# Computed Nanobody Mutants Against the RNA Polymerase Omega Subunit

The target is the DNA-directed RNA polymerase subunit omega from an Actinomycetota bacterium.

Target sequence: MSEKLEGIVSPSIDNLLNVVPSKYELVMVASKRARQINEYYSSLQDGSLFNNVGPLVDAYPEEKPLTIALKEIDQSKLQVTPAE

Starting nanobody, numbered sequentially along the chain: QVQLVETGGGLVQPGGSLRLSCAASGFTISEYSIGWARQVPGKGLEWVSYILDGGIVAYQDSVKGRFTISRDNAKSTVYLQMNSLKPEDTAVYYCATGFGFIGGRLSASSWGQGTQVTVSS

Here is the predicted structure of the unmutated complex.
């Protein structure tokens, strides 16, 4: 049972670059989401009030936050907004 | 303590538009991730859109391109601009903070009372 093992980073980086306009934007968005997801899991463990947003896509229990973030990007769940 | 109040719901024809407002009190809105979920008749609760930290917003597939979430920190208000409304958008729309899936279920730290949106001829 498995995530696909062909790419430890699933979805593929090449496919993700077709969804976002640049490698820089991909890295920035994925990193921010991964941090937020990790903080969400920490808040659940601590029983803290949730200020962070957890996974927005189906995720397996043992998936790394970065992998979840890349799935969110691949499914086009996320958009970067201009600073107000 | 933390309170969220939704307004702006109503009856609208397919293809129409509505703008929902979520007025927040009891906290500084810029310090919280705030978003929208909806309860569709006969279905469970589903997330719609969410403002995330770091200039990122999220949209569910069914509303992407039609709905726009925004925040006005000076007014402590989050907005959901809903365009090109369809009958399947009919739901009670809730504003929420501290949003996330826990064990495949949607949860939040605070919920508003909800505002009804009905899209029908």
């Amino acid at each position: 049972m498995s995530e696909k093992l062909e790419g430890i980073v699933s979805p593929s980086i090449d496919n993700l670059l077709n969804v976002v306009p640049s490698k820089y934007e991909l890295v920035m968005v994925a990193s921010k989401r991964a941090r937020q997801i990790n903080e969400y899991y920490s808040s659940l463990q601590d029983g803290s009030l949730f200020n962070n947003v957890g996974p927005l896509v189906d995720a397996y229990p043992e998936e790394k936050p970065l992998t979840i973030a890349l799935k969110e990007i691949d499914q086009s769940k996320l958009q970067v907004t201009p600073a107000e | 303590q933390v309170q969220l109040v939704e307004t702006g719901g109503g009856l609208v024809q397919p293809g129409g538009s509505l703008r929902l407002s979520c007025a927040a009190s009891g906290f500084t809105i810029s310090e919280y991730s705030i978003g929208w979920a909806r309860q569709v008749p006969g279905k469970g609760l589903e997330w719609v859109s969410y403002i995330l930290d770091g200039g990122i917003v999220a949209y569910q597939d069914s509303v992407k391109g039609r709905f726009t979430i925004s925040r006005d920190n000076a007014k402590s208000t989050v907005y959901l601009q809903m365009n090109s409304l369809k009958p399947e958008d009919t739901a009670v729309y809730y504003c929420a903070t501290g949003f996330g899936f826990i064990g495949g279920r949607l949860s939040a730290s605070s919920w508003g009372q909800g505002t009804q949106v009905t899209v029908s001829s």

All structures and outcomes given here are model predictions; none has been measured in an experiment.

## 1. Ile56 to Val, Tyr59 to Glu, Thr97 to Gly and Gly100 to His

The first mutant changes the starting nanobody at two positions in the second binding loop (CDR2), Ile56 to Val and Tyr59 to Glu, and two in the third (CDR3), Thr97 to Gly and Gly100 to His. Together they are expected to reduce affinity plainly, so the starting nanobody remains the working design.

Before the change, Ile56 packs against the target's Val29, Lys32 and Leu78. Tyr59 lies against Gln79 and shares a backbone hydrogen bond with Lys77. Gly100 only grazes Tyr40 and Gly54, and Thr97 has no steady contact. The model does not place the mutant reliably, so its new contacts cannot be read. Replacing aromatic Tyr59 with a charged residue may cost packing, but the four substitutions cannot be separated.

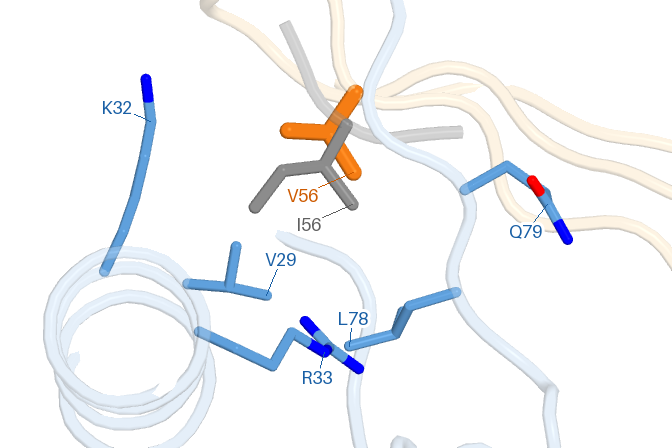
Close-up of Ile56 to Val, with the old side chain gray, the new one orange and the target's Val29, Lys32, Arg33, Leu78 and Gln79 blue. These views use one predicted model apiece and draw its polar contacts as dashes; the text follows the consensus of the predictions, so the two can differ.

## 2. Gly54 to Pro

This mutant carries one substitution in CDR2, Gly54 to Pro. It is more likely to bind, by the model, and becomes the working design.

Gly54 makes a backbone hydrogen bond to the target's Lys32; Pro54 gives that up and only grazes the lysine. Its neighbors change too. Asp53 exchanges a backbone hydrogen bond to Gln36 for a salt bridge with Lys32, while Leu52 gains a backbone hydrogen bond to Gln36. In CDR3, Phe99 now packs on Val53, but Phe101 leaves Leu56. Gly55 loses one of its two backbone hydrogen bonds with Thr81. The likeliest gain is the pairing of opposite charges between Asp53 and Lys32.

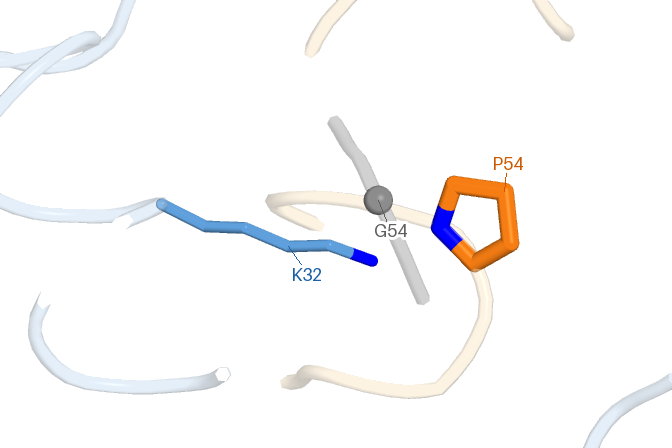
Close-up of Gly54 to Pro beside the target's Lys32.

## 3. Gly55 to Arg and Ser107 to Ala

The next mutant combines Gly55 to Arg in CDR2 with Ser107 to Ala in CDR3. The pair is predicted to be advantageous, and both substitutions are carried forward.

Gly55 has no side chain to offer and meets Thr81 only through its backbone. Arg55 keeps that link and adds a second backbone hydrogen bond to Thr81. Its side chain forms a salt bridge with Glu25, packs on Met28 and Ala83, and hydrogen-bonds to the backbone of Thr81. Ser107 merely brushes Phe50, and Ala107 has no steady contact. Elsewhere, Asp53 packs on Lys32 and Pro54 gains a backbone hydrogen bond to Thr81, while Phe99 loses packing on Leu56. The new contacts point to Arg55, whose positive charge suits Glu25, although the pair is not tested separately.

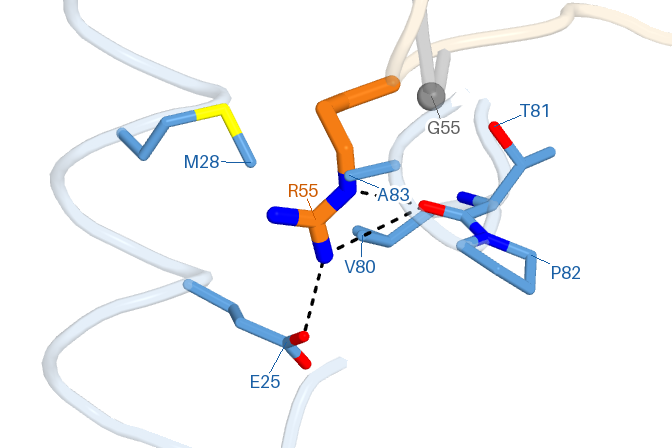
Close-up of Gly55 to Arg, with the target's Glu25, Met28, Val80, Thr81, Pro82 and Ala83.

## 4. Asp53 to Glu

Here the only substitution is Asp53 to Glu, in CDR2. It is predicted to be highly damaging, and the working design does not change.

Asp53 packs on Lys32 and forms a salt bridge with it. Glu53 still packs on Lys32, but its salt bridge moves to Arg35, and it adds packing and a hydrogen bond at Gln36. Around it, Pro54 loses its backbone hydrogen bond to Thr81, Arg55 its packing on Met28, and Ile102 its packing on Leu44. Since the negative charge is kept, the added length of glutamate is the probable problem.

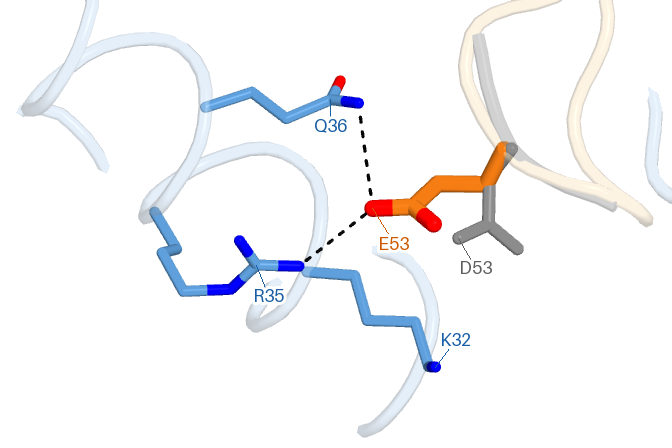
Close-up of Asp53 to Glu near the target's Lys32, Arg35 and Gln36.

## 5. Val57 to Pro

Val57 to Pro is the sole substitution in this mutant, again in CDR2. It is expected to reduce affinity sharply, and is not kept.

Val57 shares a backbone-to-backbone hydrogen bond with the target's Gln79, while its side chain packs on Gln79 and Thr81. There is no trustworthy placement for Pro57, so what replaces these contacts is unknown. Proline restricts the backbone, which may suit this position poorly because Val57 binds partly through its own.

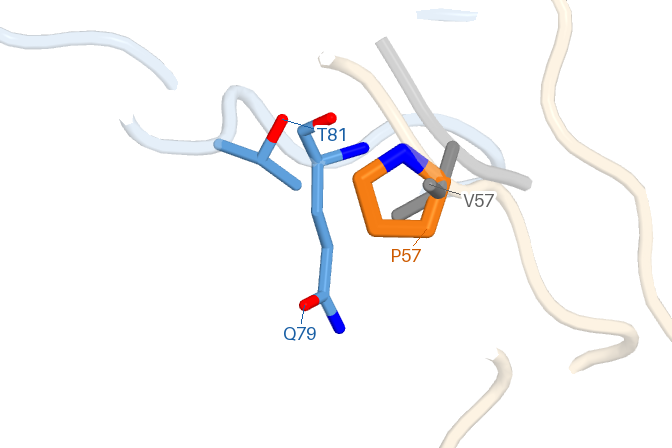
Close-up of Val57 to Pro, laid onto the earlier design's pose, with the target's Gln79 and Thr81.

## 6. Ala58 to Tyr and Phe99 to Trp

This mutant enlarges two side chains, with Ala58 to Tyr in CDR2 and Phe99 to Trp in CDR3. By the model it is far less likely to bind, and the working design stands.

Ala58 just touches Leu56, Lys77 and Leu78, whereas Tyr58 packs firmly on Leu56 and Lys77. Trp99 keeps the packing of Phe99 on Val53 but loses its backbone hydrogen bond with Gly54. There are losses further away: Trp47 no longer packs on Lys77, Pro54 loses its backbone hydrogen bond to Thr81, and Arg55 comes off Met28. The added bulk may disturb these neighbors, but the two substitutions cannot be told apart.

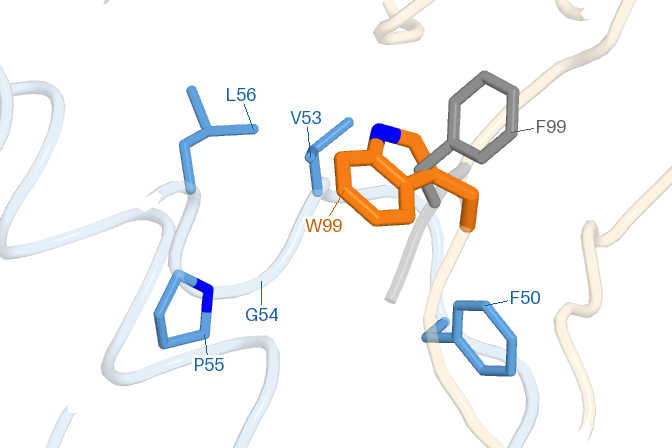
Close-up of Phe99 to Trp, with the target's Phe50, Val53, Gly54, Pro55 and Leu56.

## 7. Ser33 to Pro, Gly100 to Asn, Phe101 to Pro and Ala108 to Met

Four substitutions come together: Ser33 to Pro in the first binding loop (CDR1), and Gly100 to Asn, Phe101 to Pro and Ala108 to Met in CDR3. The mutant is predicted to boost binding and is the new working design.

Ser33 only skims Asn51 and Val53; Pro33 packs on Val53. Gly100 has slight contact with Tyr40 and Gly54, while Asn100 hydrogen-bonds to Tyr40 and packs on Tyr40 and Leu49. Phe101 makes a backbone hydrogen bond to Tyr40, which Pro101 replaces with packing on Tyr40, Gly54 and Pro55. Met108 loses the faint touch of Ala108 on Phe50. Nearby, Thr97 now hydrogen-bonds to and packs on Asn51, while Ser109 loses a hydrogen bond to the backbone of Phe50. Fuller packing from CDR1 and CDR3 is a reasonable explanation, but no single substitution can claim the gain.

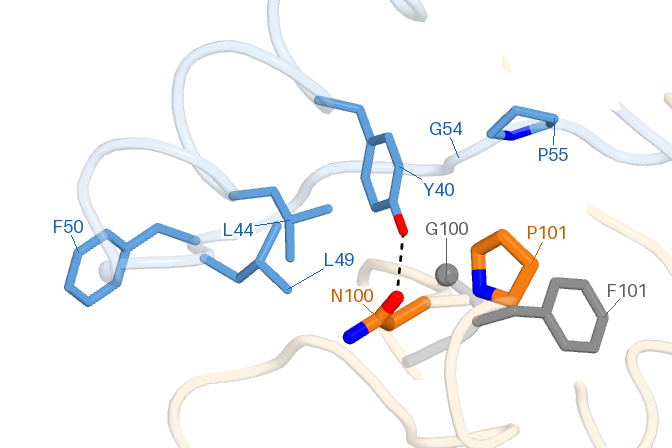
Close-up of Phe101 to Pro and Gly100 to Asn, with the target's Tyr40, Leu44, Leu49, Phe50, Gly54 and Pro55.

## 8. Arg55 to Tyr and Ile102 to Gly

This mutant pairs Arg55 to Tyr in CDR2 with Ile102 to Gly in CDR3. The combination is predicted to diminish binding greatly and is dropped.

Of all the contacts Arg55 makes with Glu25, Met28, Thr81 and Ala83, Tyr55 retains just one backbone hydrogen bond with Thr81. Gly102 loses the packing of Ile102 on Leu44. Tyr32 gains packing on Phe50, and Pro33 on Asn51 and Asn52. Against that, Leu52 loses its backbone hydrogen bond to Gln36, Asp53 its packing on Lys32, and Thr97 its hydrogen bond to Asn51. Uncharged tyrosine cannot replace the salt bridge to Glu25, a likely part of the cost.

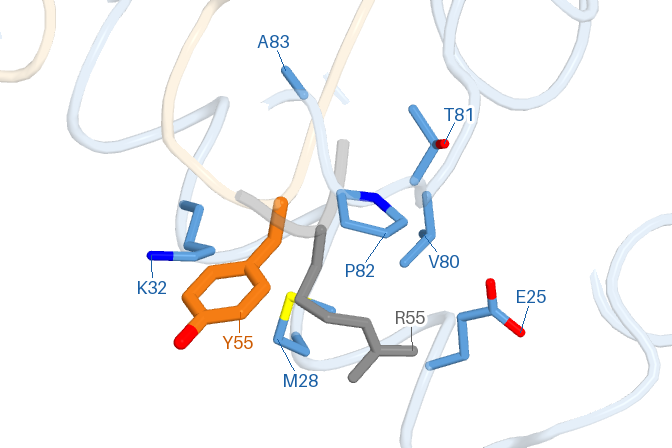
Close-up of Arg55 to Tyr, with the target's Glu25, Met28, Lys32, Val80, Thr81, Pro82 and Ala83.

## 9. Arg55 to Leu

Arg55 to Leu is made alone. It is expected to reduce affinity plainly, leaving the working design in place.

Leu55 still packs on Met28 and Ala83 and keeps the backbone-to-backbone hydrogen bond with Thr81. It loses the salt bridge with Glu25, the side-chain hydrogen bond to the backbone of Thr81, and the second backbone hydrogen bond there. With the greasy packing preserved, the lost charge and polarity of arginine probably matter.

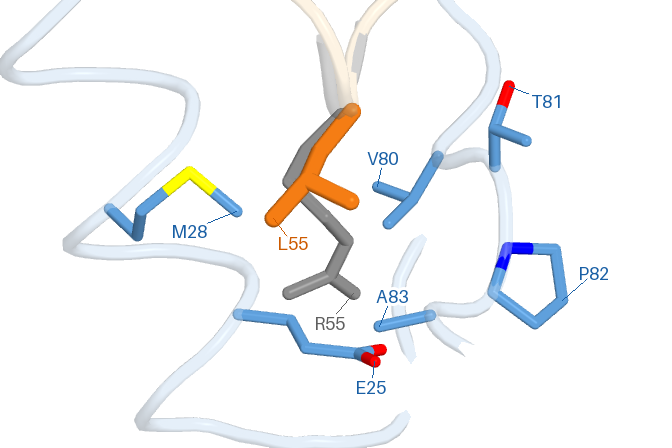
Close-up of Arg55 to Leu, with the target's Glu25, Met28, Val80, Thr81, Pro82 and Ala83.

## 10. Ala58 to Asp

The single substitution here is Ala58 to Asp, in CDR2. It is predicted to be severely damaging, and Ala58 is retained.

Ala58 has only light contact with Leu56, Lys77 and Leu78. The model offers no dependable position for Asp58. A negative charge near Lys77 might look favorable, so simple charge pairing does not account for the result, and the contacts leave it unexplained.

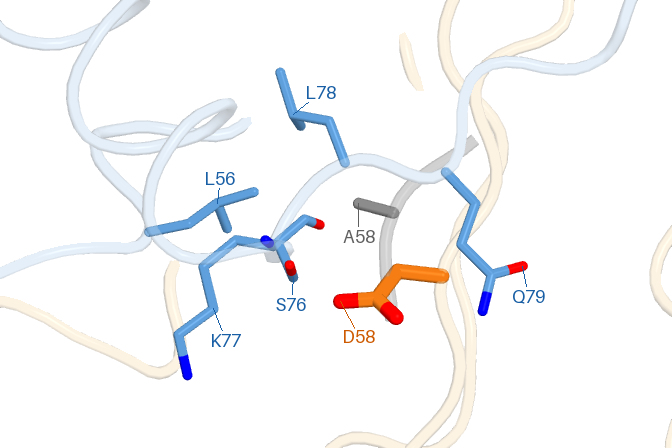
Close-up of Ala58 to Asp, with the target's Leu56, Ser76, Lys77, Leu78 and Gln79.

## 11. Arg55 to Tyr, Asn100 to Gly, Ile102 to Gly and Gly104 to Lys

Arg55 to Tyr in CDR2 is joined by three CDR3 substitutions: Asn100 to Gly, Ile102 to Gly and Gly104 to Lys. This mutant is less likely to bind, by the model, and is set aside.

Tyr55 packs on Ala83 and keeps one backbone hydrogen bond with Thr81, but loses Glu25 and Met28. Gly100 barely reaches Tyr40, where Asn100 had a hydrogen bond and packing, and Gly102 gives up Leu44. Position 104 has no steady contact before or after. Pro33 gains packing on Asn51 and Asp53 a hydrogen bond to Gln36, while Leu52 loses its backbone hydrogen bond to Gln36 and Asp53 its packing on Lys32. Lost side-chain contact is a fair overall explanation, with the shares unknown.

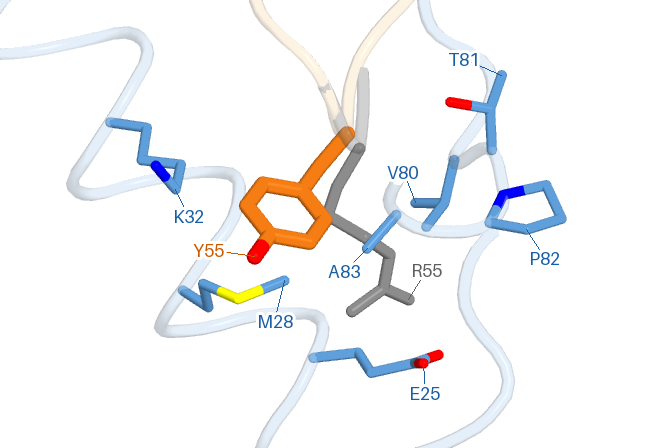
Close-up of Arg55 to Tyr in this mutant, with the target's Glu25, Met28, Lys32, Val80, Thr81, Pro82 and Ala83.

## 12. Asn100 to Asp

Only Asn100 to Asp, in CDR3, is changed. It is predicted to be tolerated, with binding about the same, and the working design keeps Asn100.

Both side chains hydrogen-bond to Tyr40 and pack on it. Asp100 trades packing on Leu49 for packing on Phe50, and Ile102 gains a backbone hydrogen bond to Tyr40. The two residues are similar in size and both polar, which may be why the exchange is neutral.

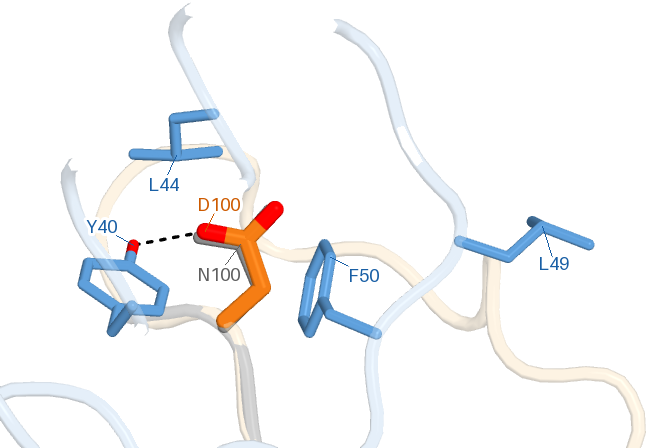
Close-up of Asn100 to Asp, with the target's Tyr40, Leu44, Leu49 and Phe50.

## 13. Tyr59 to Phe

Tyr59 to Phe, in CDR2, removes one hydroxyl group. The model expects essentially unchanged affinity, and Tyr59 stays.

Phe59 reproduces both contacts of Tyr59: packing on Gln79 and the backbone hydrogen bond with Lys77. The aromatic ring therefore appears sufficient here.

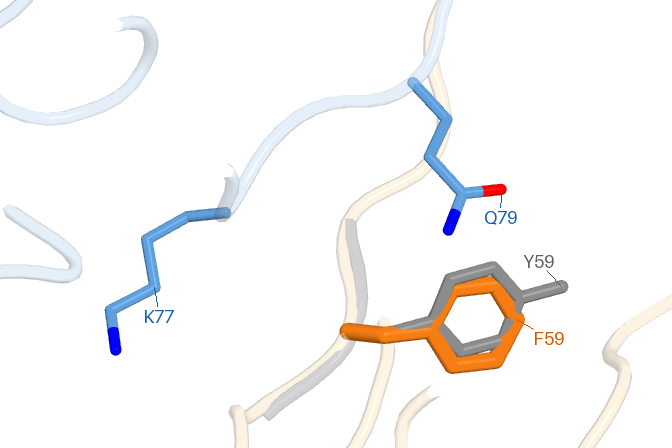
Close-up of Tyr59 to Phe, with the target's Lys77 and Gln79.

## 14. Arg55 to Met and Thr97 to Leu

This mutant joins Arg55 to Met in CDR2 with Thr97 to Leu in CDR3. Together they are expected to reduce affinity by a large margin, and neither is adopted.

Met55 keeps both backbone hydrogen bonds with Thr81 and packs on Ala83, but loses Glu25, Met28 and the side-chain hydrogen bond to Thr81's backbone. Leu97 has only slight contact with Phe50, giving up the hydrogen bond and packing of Thr97 on Asn51. Both positions exchange polar contacts for a greasy side chain, which plausibly hurts.

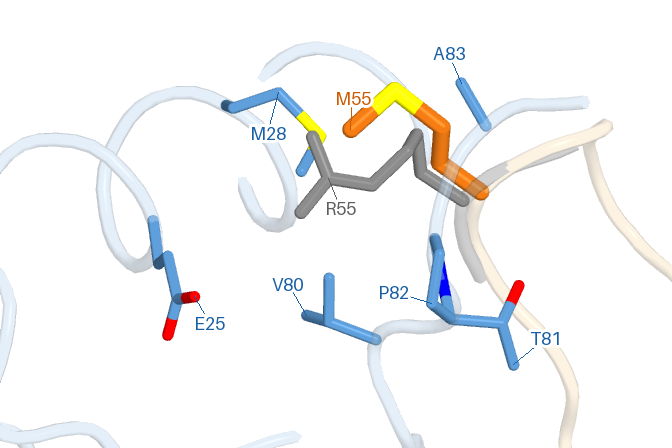
Close-up of Arg55 to Met, with the target's Glu25, Met28, Val80, Thr81, Pro82 and Ala83.

## 15. Asp53 to Asn and Ile56 to Tyr

Two CDR2 substitutions, Asp53 to Asn and Ile56 to Tyr, are made together. The mutant is far less likely to bind, by the model, and the working design is unaltered.

Asp53 packs on Lys32 and forms a salt bridge with it, and Ile56 packs on Met28, Val29, Lys32 and Leu78. Neither new residue is placed with confidence. Neutral asparagine cannot form the salt bridge, a probable loss, though the bulkier Tyr56 may contribute too.

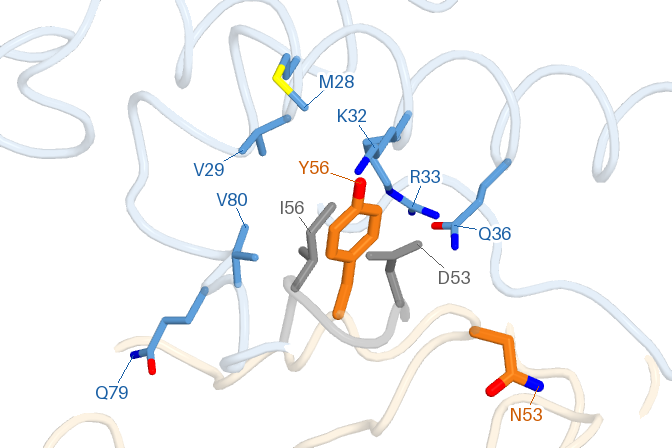
Close-up of Ile56 to Tyr and Asp53 to Asn, with the target's Met28, Val29, Lys32, Arg33, Gln36, Gln79 and Val80.

## 16. Arg55 to His and Thr97 to Asn

Arg55 to His in CDR2 accompanies Thr97 to Asn in CDR3. The pair is predicted to be damaging, plainly so, and goes no further.

His55 keeps both backbone hydrogen bonds with Thr81 and packs on Ala83, but loses Met28, the Glu25 salt bridge and the side-chain bond to Thr81's backbone. Asn97 touches Phe50, Asn51 and Asn52 only lightly, and Asp53 no longer packs on Lys32. Histidine is shorter than arginine, which may explain the lost reach to Glu25.

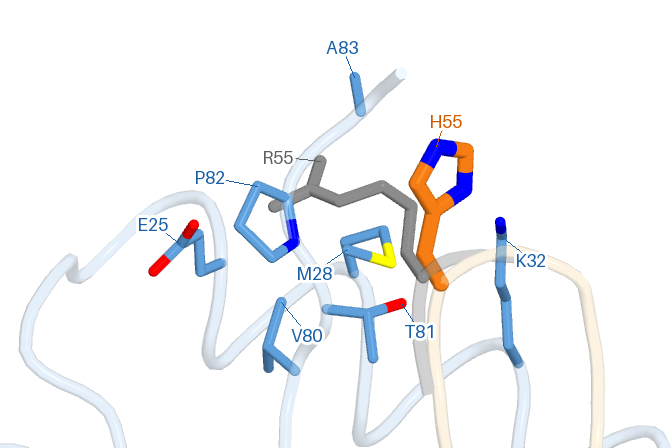
Close-up of Arg55 to His, with the target's Glu25, Met28, Lys32, Val80, Thr81, Pro82 and Ala83.

## 17. Tyr32 to Arg, Arg55 to Tyr, Asn100 to Gly and Met108 to Ala

This mutant spans three loops: Tyr32 to Arg in CDR1, Arg55 to Tyr in CDR2, and Asn100 to Gly and Met108 to Ala in CDR3. It is predicted to diminish binding severely and is rejected.

Tyr32 packs on Asn51, which Arg32 scarcely meets. Tyr55 keeps a single backbone hydrogen bond with Thr81, and Gly100 only grazes Tyr40 and Gly54. Position 108 lacks steady contact either way. Pro33 gains packing on Asn51 and Asp53 a hydrogen bond to Gln36, but Leu52 loses its backbone hydrogen bond to Gln36, Asp53 its packing on Lys32, and Thr97 its packing on Asn51. Losses at several positions fit the outcome without ranking the causes.

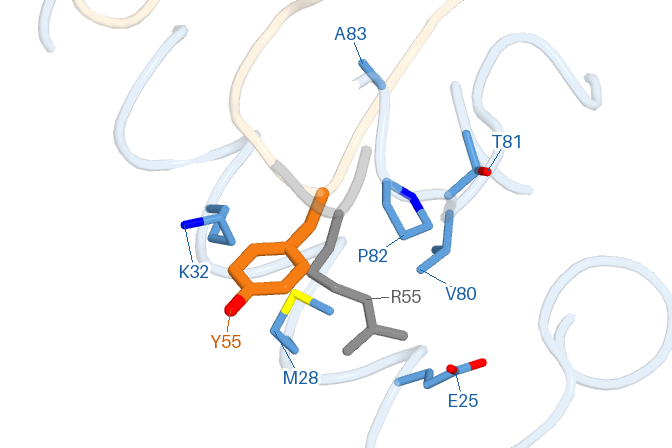
Close-up of Arg55 to Tyr in this mutant, with the target's Glu25, Met28, Lys32, Val80, Thr81, Pro82 and Ala83.

## Final design

The overall best is the mutant from section 7, which also carries the substitutions from sections 2 and 3. It is predicted to bind far better than the starting nanobody.

Final sequence: QVQLVETGGGLVQPGGSLRLSCAASGFTISEYPIGWARQVPGKGLEWVSYILDPRIVAYQDSVKGRFTISRDNAKSTVYLQMNSLKPEDTAVYYCATGFNPIGGRLAMSSWGQGTQVTVSS

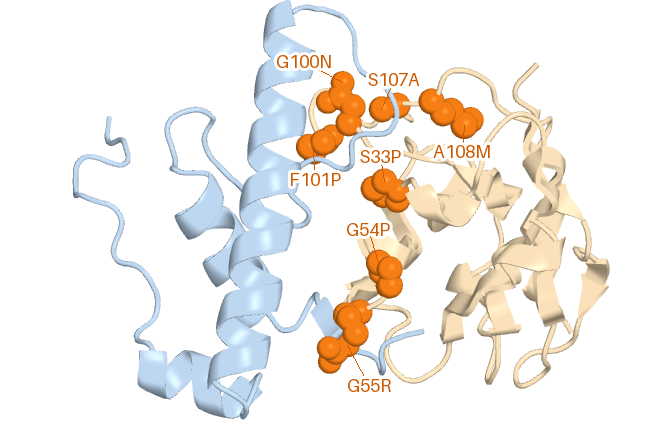
The whole final complex, with the target pale blue, the binder pale orange and the side chains that differ from the start as orange spheres.

## What this target wants from a binder

The predictions favor a CDR2 that carries most of the interface. Position 55 wants arginine, which reaches Glu25, Met28, Thr81 and Ala83. Leucine alone is worse there, and tyrosine, methionine and histidine all appear in weaker mutants, though always with other substitutions. Position 53 favors aspartate, facing Lys32: glutamate alone is much worse, while asparagine is tested only alongside a change at 56. Proline at 54 is favored on its own evidence.

Position 57 should keep valine rather than proline, beside Gln79 and Thr81. Position 58 favors small alanine; aspartate alone is strongly disfavored, and tyrosine fails in company with Trp99. Position 59 needs an aromatic ring, and phenylalanine serves as well as tyrosine. Isoleucine at 56 suits the patch of Met28, Val29, Lys32 and Leu78, but its replacements are never tested alone.

In CDR3, a polar side chain at 100 suits Tyr40, with asparagine and aspartate equivalent. Thr97 at Asn51, Ile102 at Leu44, and the prolines at 33 and 101 are worth keeping, with less certainty, because their substitutions always come in groups. The main things to avoid are losing the charge pairs with Glu25 and Lys32, and forcing proline into position 57.